# Fitting a nanobody to succinate dehydrogenase assembly factor 2

How does a binder grip a surface where oily and polar side chains sit side by side? Burying the oily ones usually pays, but covering a polar group costs it contact with water unless the binder supplies a new partner. That is the problem at this largely helical site on succinate dehydrogenase assembly factor 2 from Candidatus Legionella polyplacis, where phenylalanines and isoleucines mingle with amides and charges.

All structures and outcomes here are computed, and none has been measured in an experiment.

Target sequence, possibly one domain of the protein: MINSILSKRYRKIKWRCRRGILELDLIFRKFVNNNISLLSNKQLFFFEILINYDDQVLFDWFMGYKFPSDKNIQNIIETININNFIYK

Starting nanobody (VHH): QVQLAESGGGLVQPGGSLRLSCSASGGNLNFYLMGWYRQAPGKQRELVASIGYSGSRYTNYADSVKGRFTISRDNVEKRVYLEMNNLKPEDTAVYYCNARVGLREYWGQGTQVTVSS

A model of the two together, with the target as the first chain:
């Protein structure tokens, strides 16, 4: 079995979704495991941008302590939260 | 930390209308997924409507209420509303406000809506 993962892009994303803050690690792993192949090209592009932010910035955004100003970042965070609550 | 309070429930005749309101304290609602759930006697709690973050176009409705109910939010007053029109006896339930942020979920105490002739 050469590769059960057919996309180098998805493997890179999964690697970058490992976070030093437990809450972020849980949020990203749940989302990626259930949704990565279902994202549109636009959603995937902004998801890749999102995961390049620092842990503290992401933590503040996901926990509702701060609000990102970029609408596309707002949209991908919203998508993550919606899908993580829908898929138990 | 976040506390939710529902209001606007009551007794109404079939075909009538009600507007439920949910106020929140202890958090910044702009970045919360907000929703309304209901639970009738002997039934499981079910989603009625949900609304995305401030400025988002995301809304979701249960099939049974589409076209009759409208969820909205007022980010200045930090409130979420459910406008219920053309009410039917099967809409009788306790209605709960719900807020979700990160890994957390918050519920209000509920408000009774009774639709009876």
């Amino acid at each position: 079995m050469i590769n059960s993962i057919l996309s180098k892009r998805y493997r890179k994303i999964k690697w970058r979704c490992r976070r030093g803050i437990l809450e972020l690690d849980l949020i990203f792993r749940k989302f990626v495991n259930n949704n990565i192949s279902l994202l549109s090209n636009k959603q995937l592009f902004f998801f890749e941008i999102l995961i390049n932010y620092d842990d503290q910035v992401l933590f503040d955004w996901f926990m509702g302590y701060k609000f990102p100003s970029d609408k596309n970042i707002q949209n991908i965070i919203e998508t993550i939260n919606i899908n993580n609550f829908i898929y138990k | 930390q976040v506390q939710l309070a529902e209001s606007g429930g009551g007794l109404v005749q079939p075909g009538g209308s009600l507007r439920l309101s949910c106020s929140a304290s202890g958090g910044n609602l702009n970045f919360y997924l907000m929703g309304w759930y209901r639970q009738a006697p002997g039934k499981q709690r079910e989603l009625v409507a949900s609304i995305g973050y401030s400025g988002s176009r995301y809304t979701n409705y249960a099939d049974s209420v589409k076209g009759r109910f409208t969820i909205s939010r007022d980010n200045v007053e930090k409130r979420v509303y459910l406008e219920m029109n053309n009410l039917k006896p099967e809409d009788t339930a306790v209605y709960y406000c719900n807020a979700r942020v990160g890994l957390r979920e918050y519920w209000g105490q509920g408000t009774q809506v009774t639709v009876s002739s």

Numbering runs sequentially along each chain, without an antibody scheme. Each round mutates the nanobody baseline, meaning the best design so far, and is compared with it.

## L33F

Can an aromatic ring replace L33, the CDR1 leucine that rests against the target's N81 and I82?

The variant is a poorer predicted binder, so leucine stays. The calculation cannot place it confidently on the target. The rigid ring may be too bulky, but there are no reliable contacts to check.

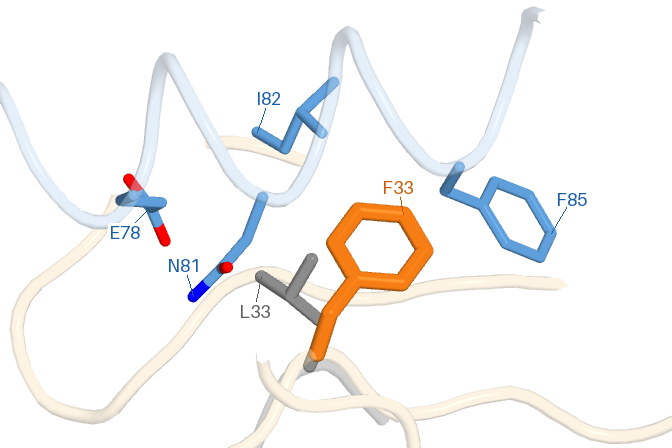
L33F beside the target's N81, I82 and F85, with the old side chain gray, the new one orange and target residues blue. These views use one predicted model apiece and draw its polar contacts as dashes; only those that persist from model to model count as bonds in the text.

## R100Y

R100 in CDR3 lies against the target's F85. What happens when it becomes tyrosine?

The calculation favors R100Y, and it joins the baseline. Tyrosine keeps the F85 contact, leans on the target's N84 and hydrogen-bonds to that residue's backbone. A ring with a polar tip plausibly suits this mixed patch, and it removes a positive charge near the target's K88.

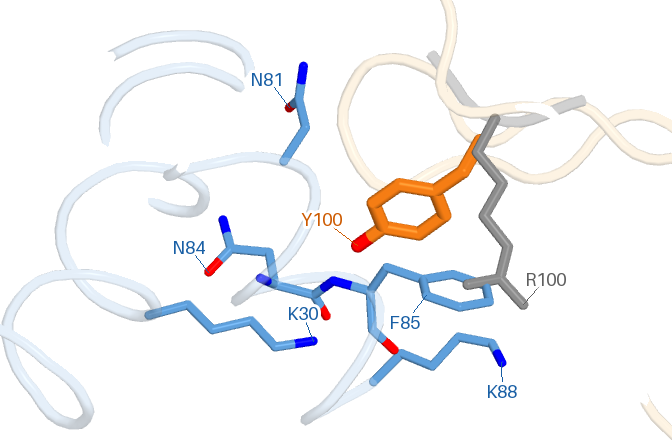
R100Y with the target's N84, F85 and K88.

## Y53F

Y53 in CDR2 touches the target's I77 and E78, hydrogen-bonds to N81, and bonds to E78 through its own backbone. What does removing its hydroxyl do?

Predicted binding is about the same, and the baseline keeps tyrosine. Phenylalanine loses the N81 bond, retains the other contacts and touches the target's F67. The hydroxyl appears dispensable.

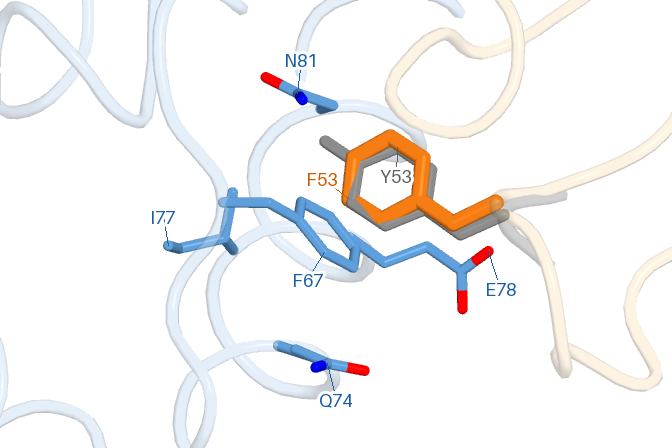
Y53F among the target's F67, I77, E78 and N81.

## L33I

The nanobody's L33 now sits on the target's I82 and F85. Does it matter where its side chain branches?

The isoleucine variant is a far better predicted binder and becomes the baseline. I33 keeps both contacts and adds the target's N81, while the nanobody's S50 comes to rest on F85. Isoleucine is the same size as leucine but branches nearer the backbone, which may fit this helix face more snugly.

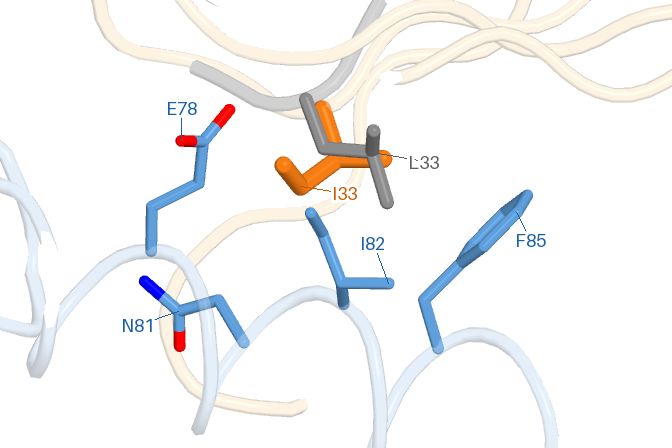
L33I facing the target's N81, I82 and F85.

## Y53N

In this baseline, Y53 lies against the target's F67 and E78, with hydrogen bonds to E78 and N81. Can a small amide do that job?

Y53N is disfavored by the calculation and dropped. Asparagine retains the E78 contacts but loses F67 and N81. Since phenylalanine managed without the N81 bond, the missing ring is the likelier cost.

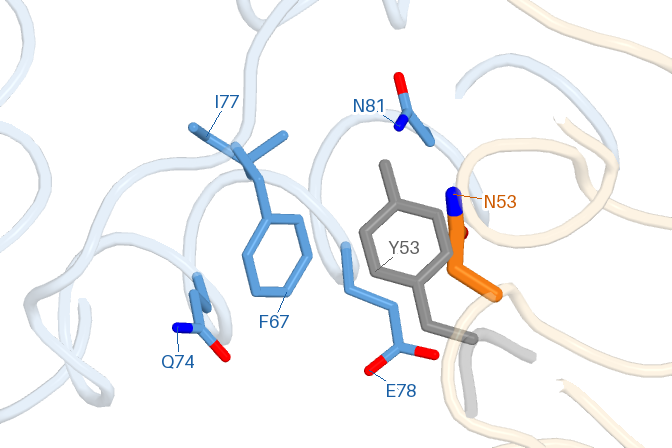
Y53N near the target's F67, E78 and N81.

## G52H/Y53T

The nanobody's G52 only grazes the target's E78, while Y53 spans F67, E78 and N81. What if the first grows and the second shrinks?

This pair makes a much poorer predicted binder and is discarded. H52 reaches the target's I82 and T53 touches F67, but position 53 loses its hydrogen bonds. Either losing the ring or replacing a flexible glycine could be responsible.

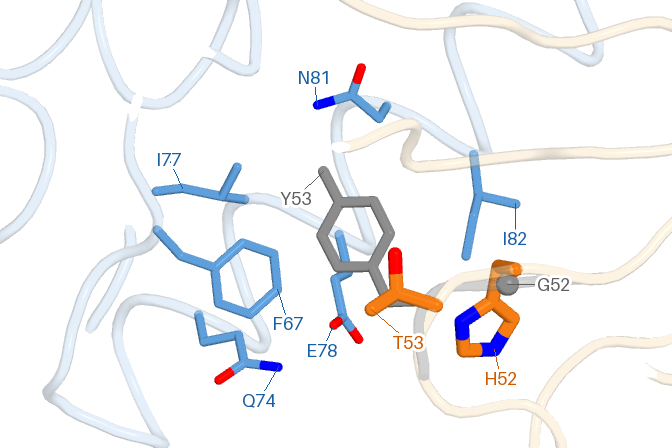
G52H/Y53T with the target's F67, E78, N81 and I82.

## I33E/E105I

I33 covers the target's N81, I82 and F85, and E105 in CDR3 forms a salt bridge with its K88. Can the oily and acidic side chains trade places?

The calculation strongly disfavors the swap, which is not kept. No dependable pose emerges. Putting a charge against hydrophobic residues and removing a salt bridge could both hurt, and this round cannot separate them.

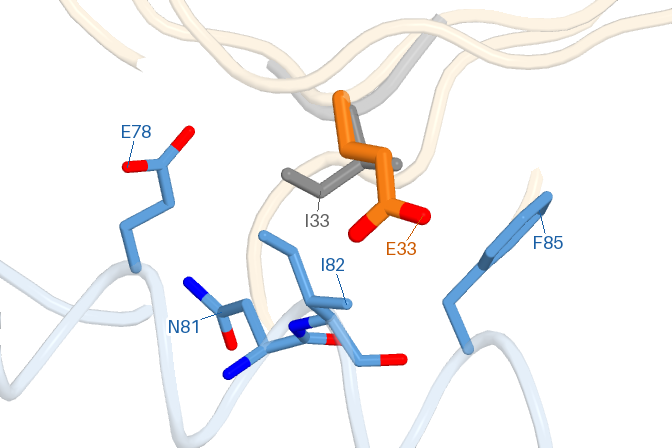
I33E, laid onto the baseline's pose, beside the target's N81, I82 and F85.

## Y100D

Y100 touches the target's N84, F85 and K88 and bonds to the N84 backbone. How does an acid fare so near that lysine?

Y100D is a far poorer predicted binder, so tyrosine remains. Aspartate forms a salt bridge with K88 and still touches F85, but loses N84. The nanobody's Y37 also loses its hydrogen bond to K88. The ion pair apparently cannot repay those losses.

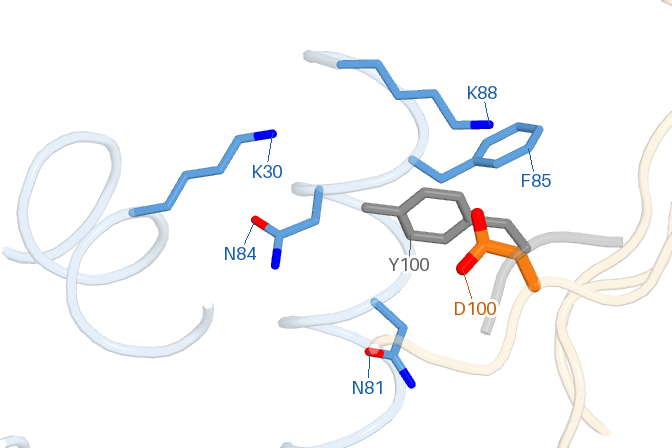
Y100D with the target's N84, F85 and K88.

## Y100Q

Could neutral, polar glutamine stand in for Y100 against the target's N84, F85 and K88?

The calculation rates the two about equally, and the baseline is unchanged. The nanobody shifts its pose, leaving Q100 on the target's F85 and I86 without the N84 bond. New contacts, such as the nanobody's L103 on the target's F59, may compensate.

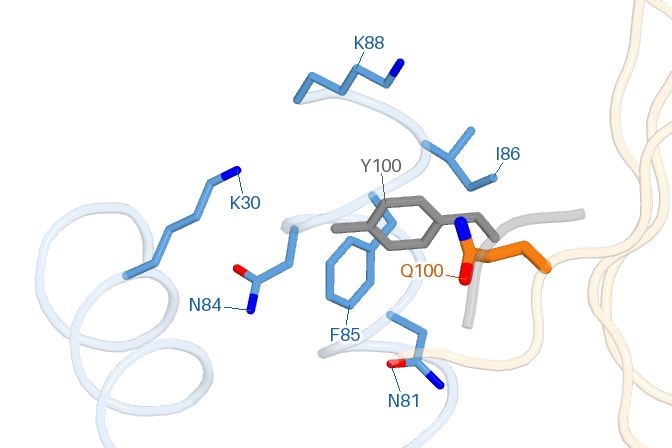
Y100Q near the target's N84, F85, I86 and K88.

## I33M

What if I33, seated on the target's N81, I82 and F85, becomes an unbranched methionine?

I33M is heavily disfavored by the calculation and set aside. Methionine still reaches I82 and F85 but misses N81. That modest change hardly explains so large a drop, though a flexible chain may fill the space less well than a compact one.

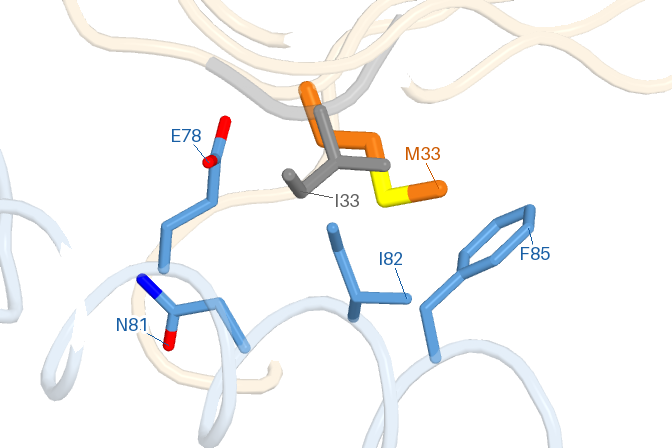
I33M against the target's N81, I82 and F85.

## Y100L

Is a purely hydrophobic leucine enough where Y100 meets the target's N84, F85 and K88?

The result is a much poorer predicted binder, and Y100 stays. Leucine keeps only F85, and the nanobody's R104 loses its salt bridge to the target's E23. With tyrosine and glutamine both doing better, some polar character seems useful here.

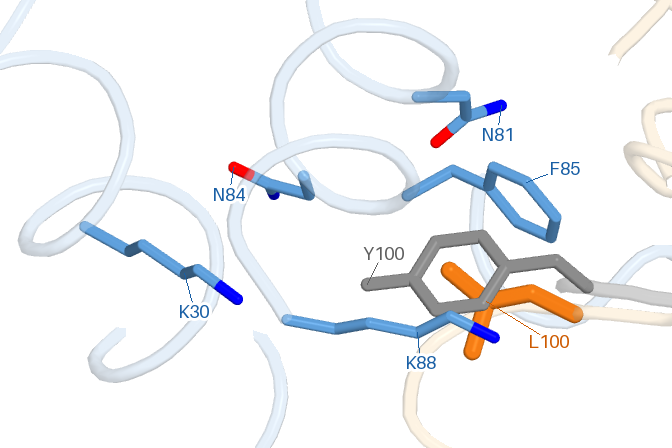
Y100L beside the target's N84, F85 and K88.

## Y100K

Lysine offers a long, oily stem with a charged tip. Can it take over Y100's contacts with the target's N84, F85 and K88?

The calculation disfavors it by a wide margin, leaving the baseline intact. The pose shifts and K100 retains only F85, which the nanobody's I33 and S50 no longer touch. Repulsion from K88 may contribute, as it may have with arginine.

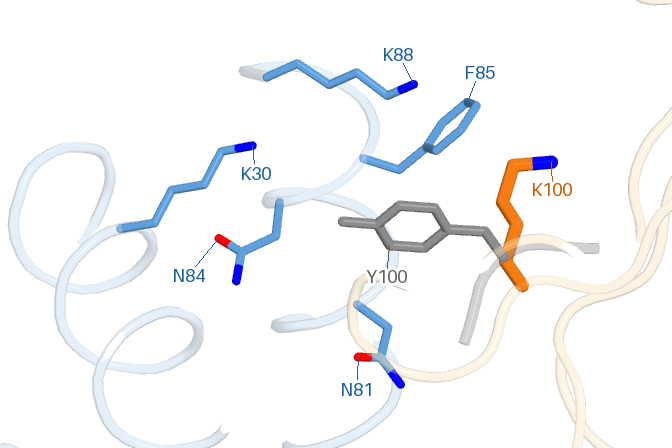
Y100K with the target's N84, F85 and K88.

## Y53L

Can leucine supply what Y53 offers the target's F67, E78 and N81?

Y53L is a poorer predicted binder and is not carried forward. Leucine merely brushes E78 and loses the other contacts. Alongside the phenylalanine and asparagine results, this suggests that an aromatic ring matters more than oiliness alone.

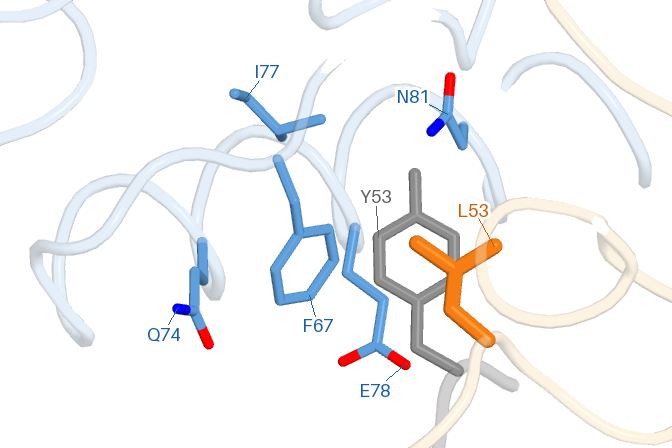
Y53L near the target's F67, E78 and N81.

## Y58E

Y58 in CDR2 rests on the target's I82. What does a glutamate do there?

Y58E is strongly disfavored by the calculation, so tyrosine is retained. Glutamate makes only glancing contact with I82, and the nanobody's Y100 slips off the target's K88. A carboxylate is probably a poor cover for this hydrophobic spot.

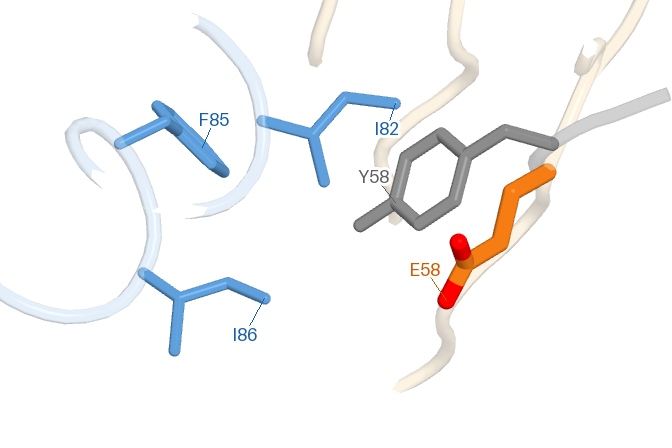
Y58E facing the target's I82, F85 and I86.

## L29P/V101G

L29 in CDR1 has no consistent target contact, while V101 in CDR3 touches the target's M63. What comes of stiffening one loop and loosening the other?

The double mutant is a better predicted binder and becomes the baseline. P29 settles on the target's G64 and Y65, while G101 only skims F62 and N81. The nanobody's N30 and Y32 gain hydrogen bonds to the target's backbone at G64 and W61, respectively, though I33 loses N81 and Y53 loses its E78 bond. Proline may shape CDR1 while glycine makes room, but neither is tested alone.

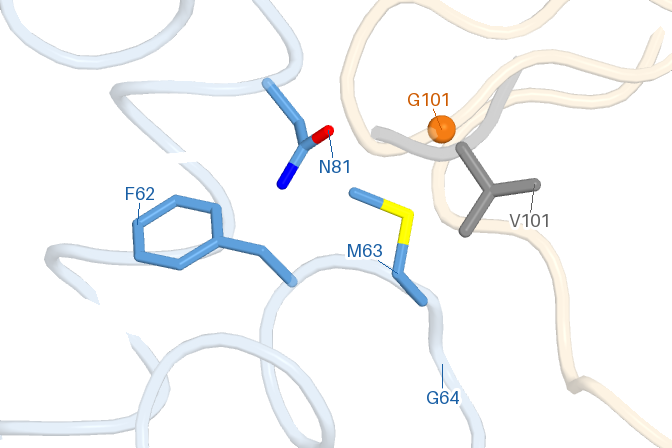
V101G with the target's F62, M63, G64 and N81.

## I33W/R104Y

I33 now touches the target's I82 and F85, while R104 in CDR3 pairs with its E23 and lies on M63. Do aromatic rings suit these positions?

The variant is a far poorer predicted binder and is dropped. Its placement on the target is uncertain. Crowding by tryptophan would echo L33F, but the mutation at 104 also removes the charge that paired with E23, so the cause remains open.

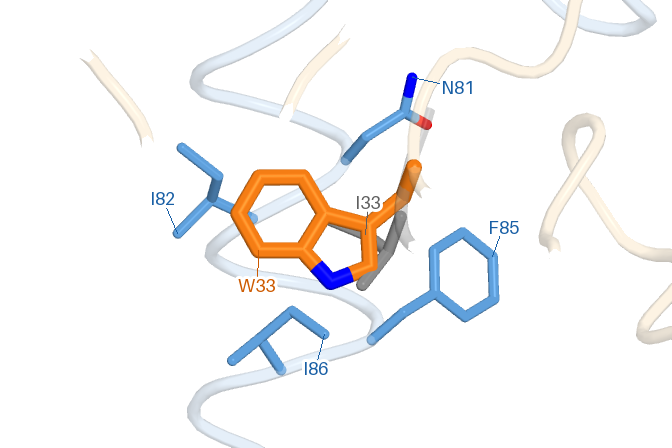
I33W beside the target's N81, I82, F85 and I86.

## What this target wants

The best design overall carries L29P/L33I/R100Y/V101G. It is a far better predicted binder than the start, with a confidently modelled interface.

Final nanobody: QVQLAESGGGLVQPGGSLRLSCSASGGNPNFYIMGWYRQAPGKQRELVASIGYSGSRYTNYADSVKGRFTISRDNVEKRVYLEMNNLKPEDTAVYYCNAYGGLREYWGQGTQVTVSS

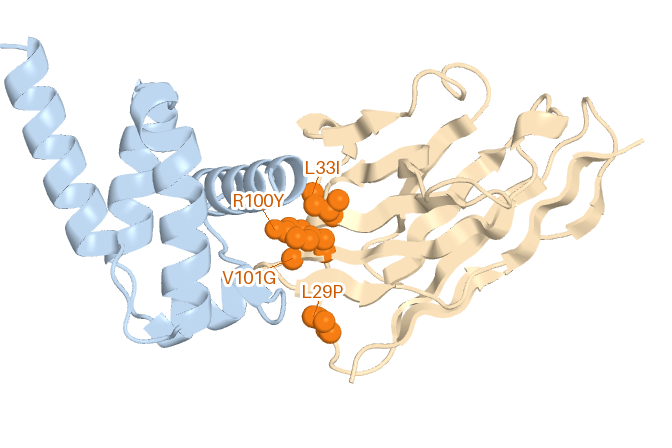
The whole final complex, with the target pale blue, the nanobody pale orange and side chains that differ from the start as orange spheres.

The predictions favor hydrophobic cover for the target's I82 and F85, with isoleucine at nanobody position 33 and tyrosine retained at 58. They favor an aromatic ring at 53, against the target's F67 and E78, with the hydroxyl optional. At 100 they prefer a neutral side chain that can hydrogen-bond: tyrosine, or glutamine in a shifted pose.

Around this core, the favored design pairs P29 with G101 and bonds N30, Y32 and G102 to the target's backbone. Its L103 rests on the target's L26 and I27, while R104 and E105 form salt bridges with the target's E23 and K88, though these contacts are not tested individually.

The predictions argue against methionine or bulky rings at nanobody position 33, asparagine or leucine at 53, glutamate at 58, and leucine or a charge of either sign at 100.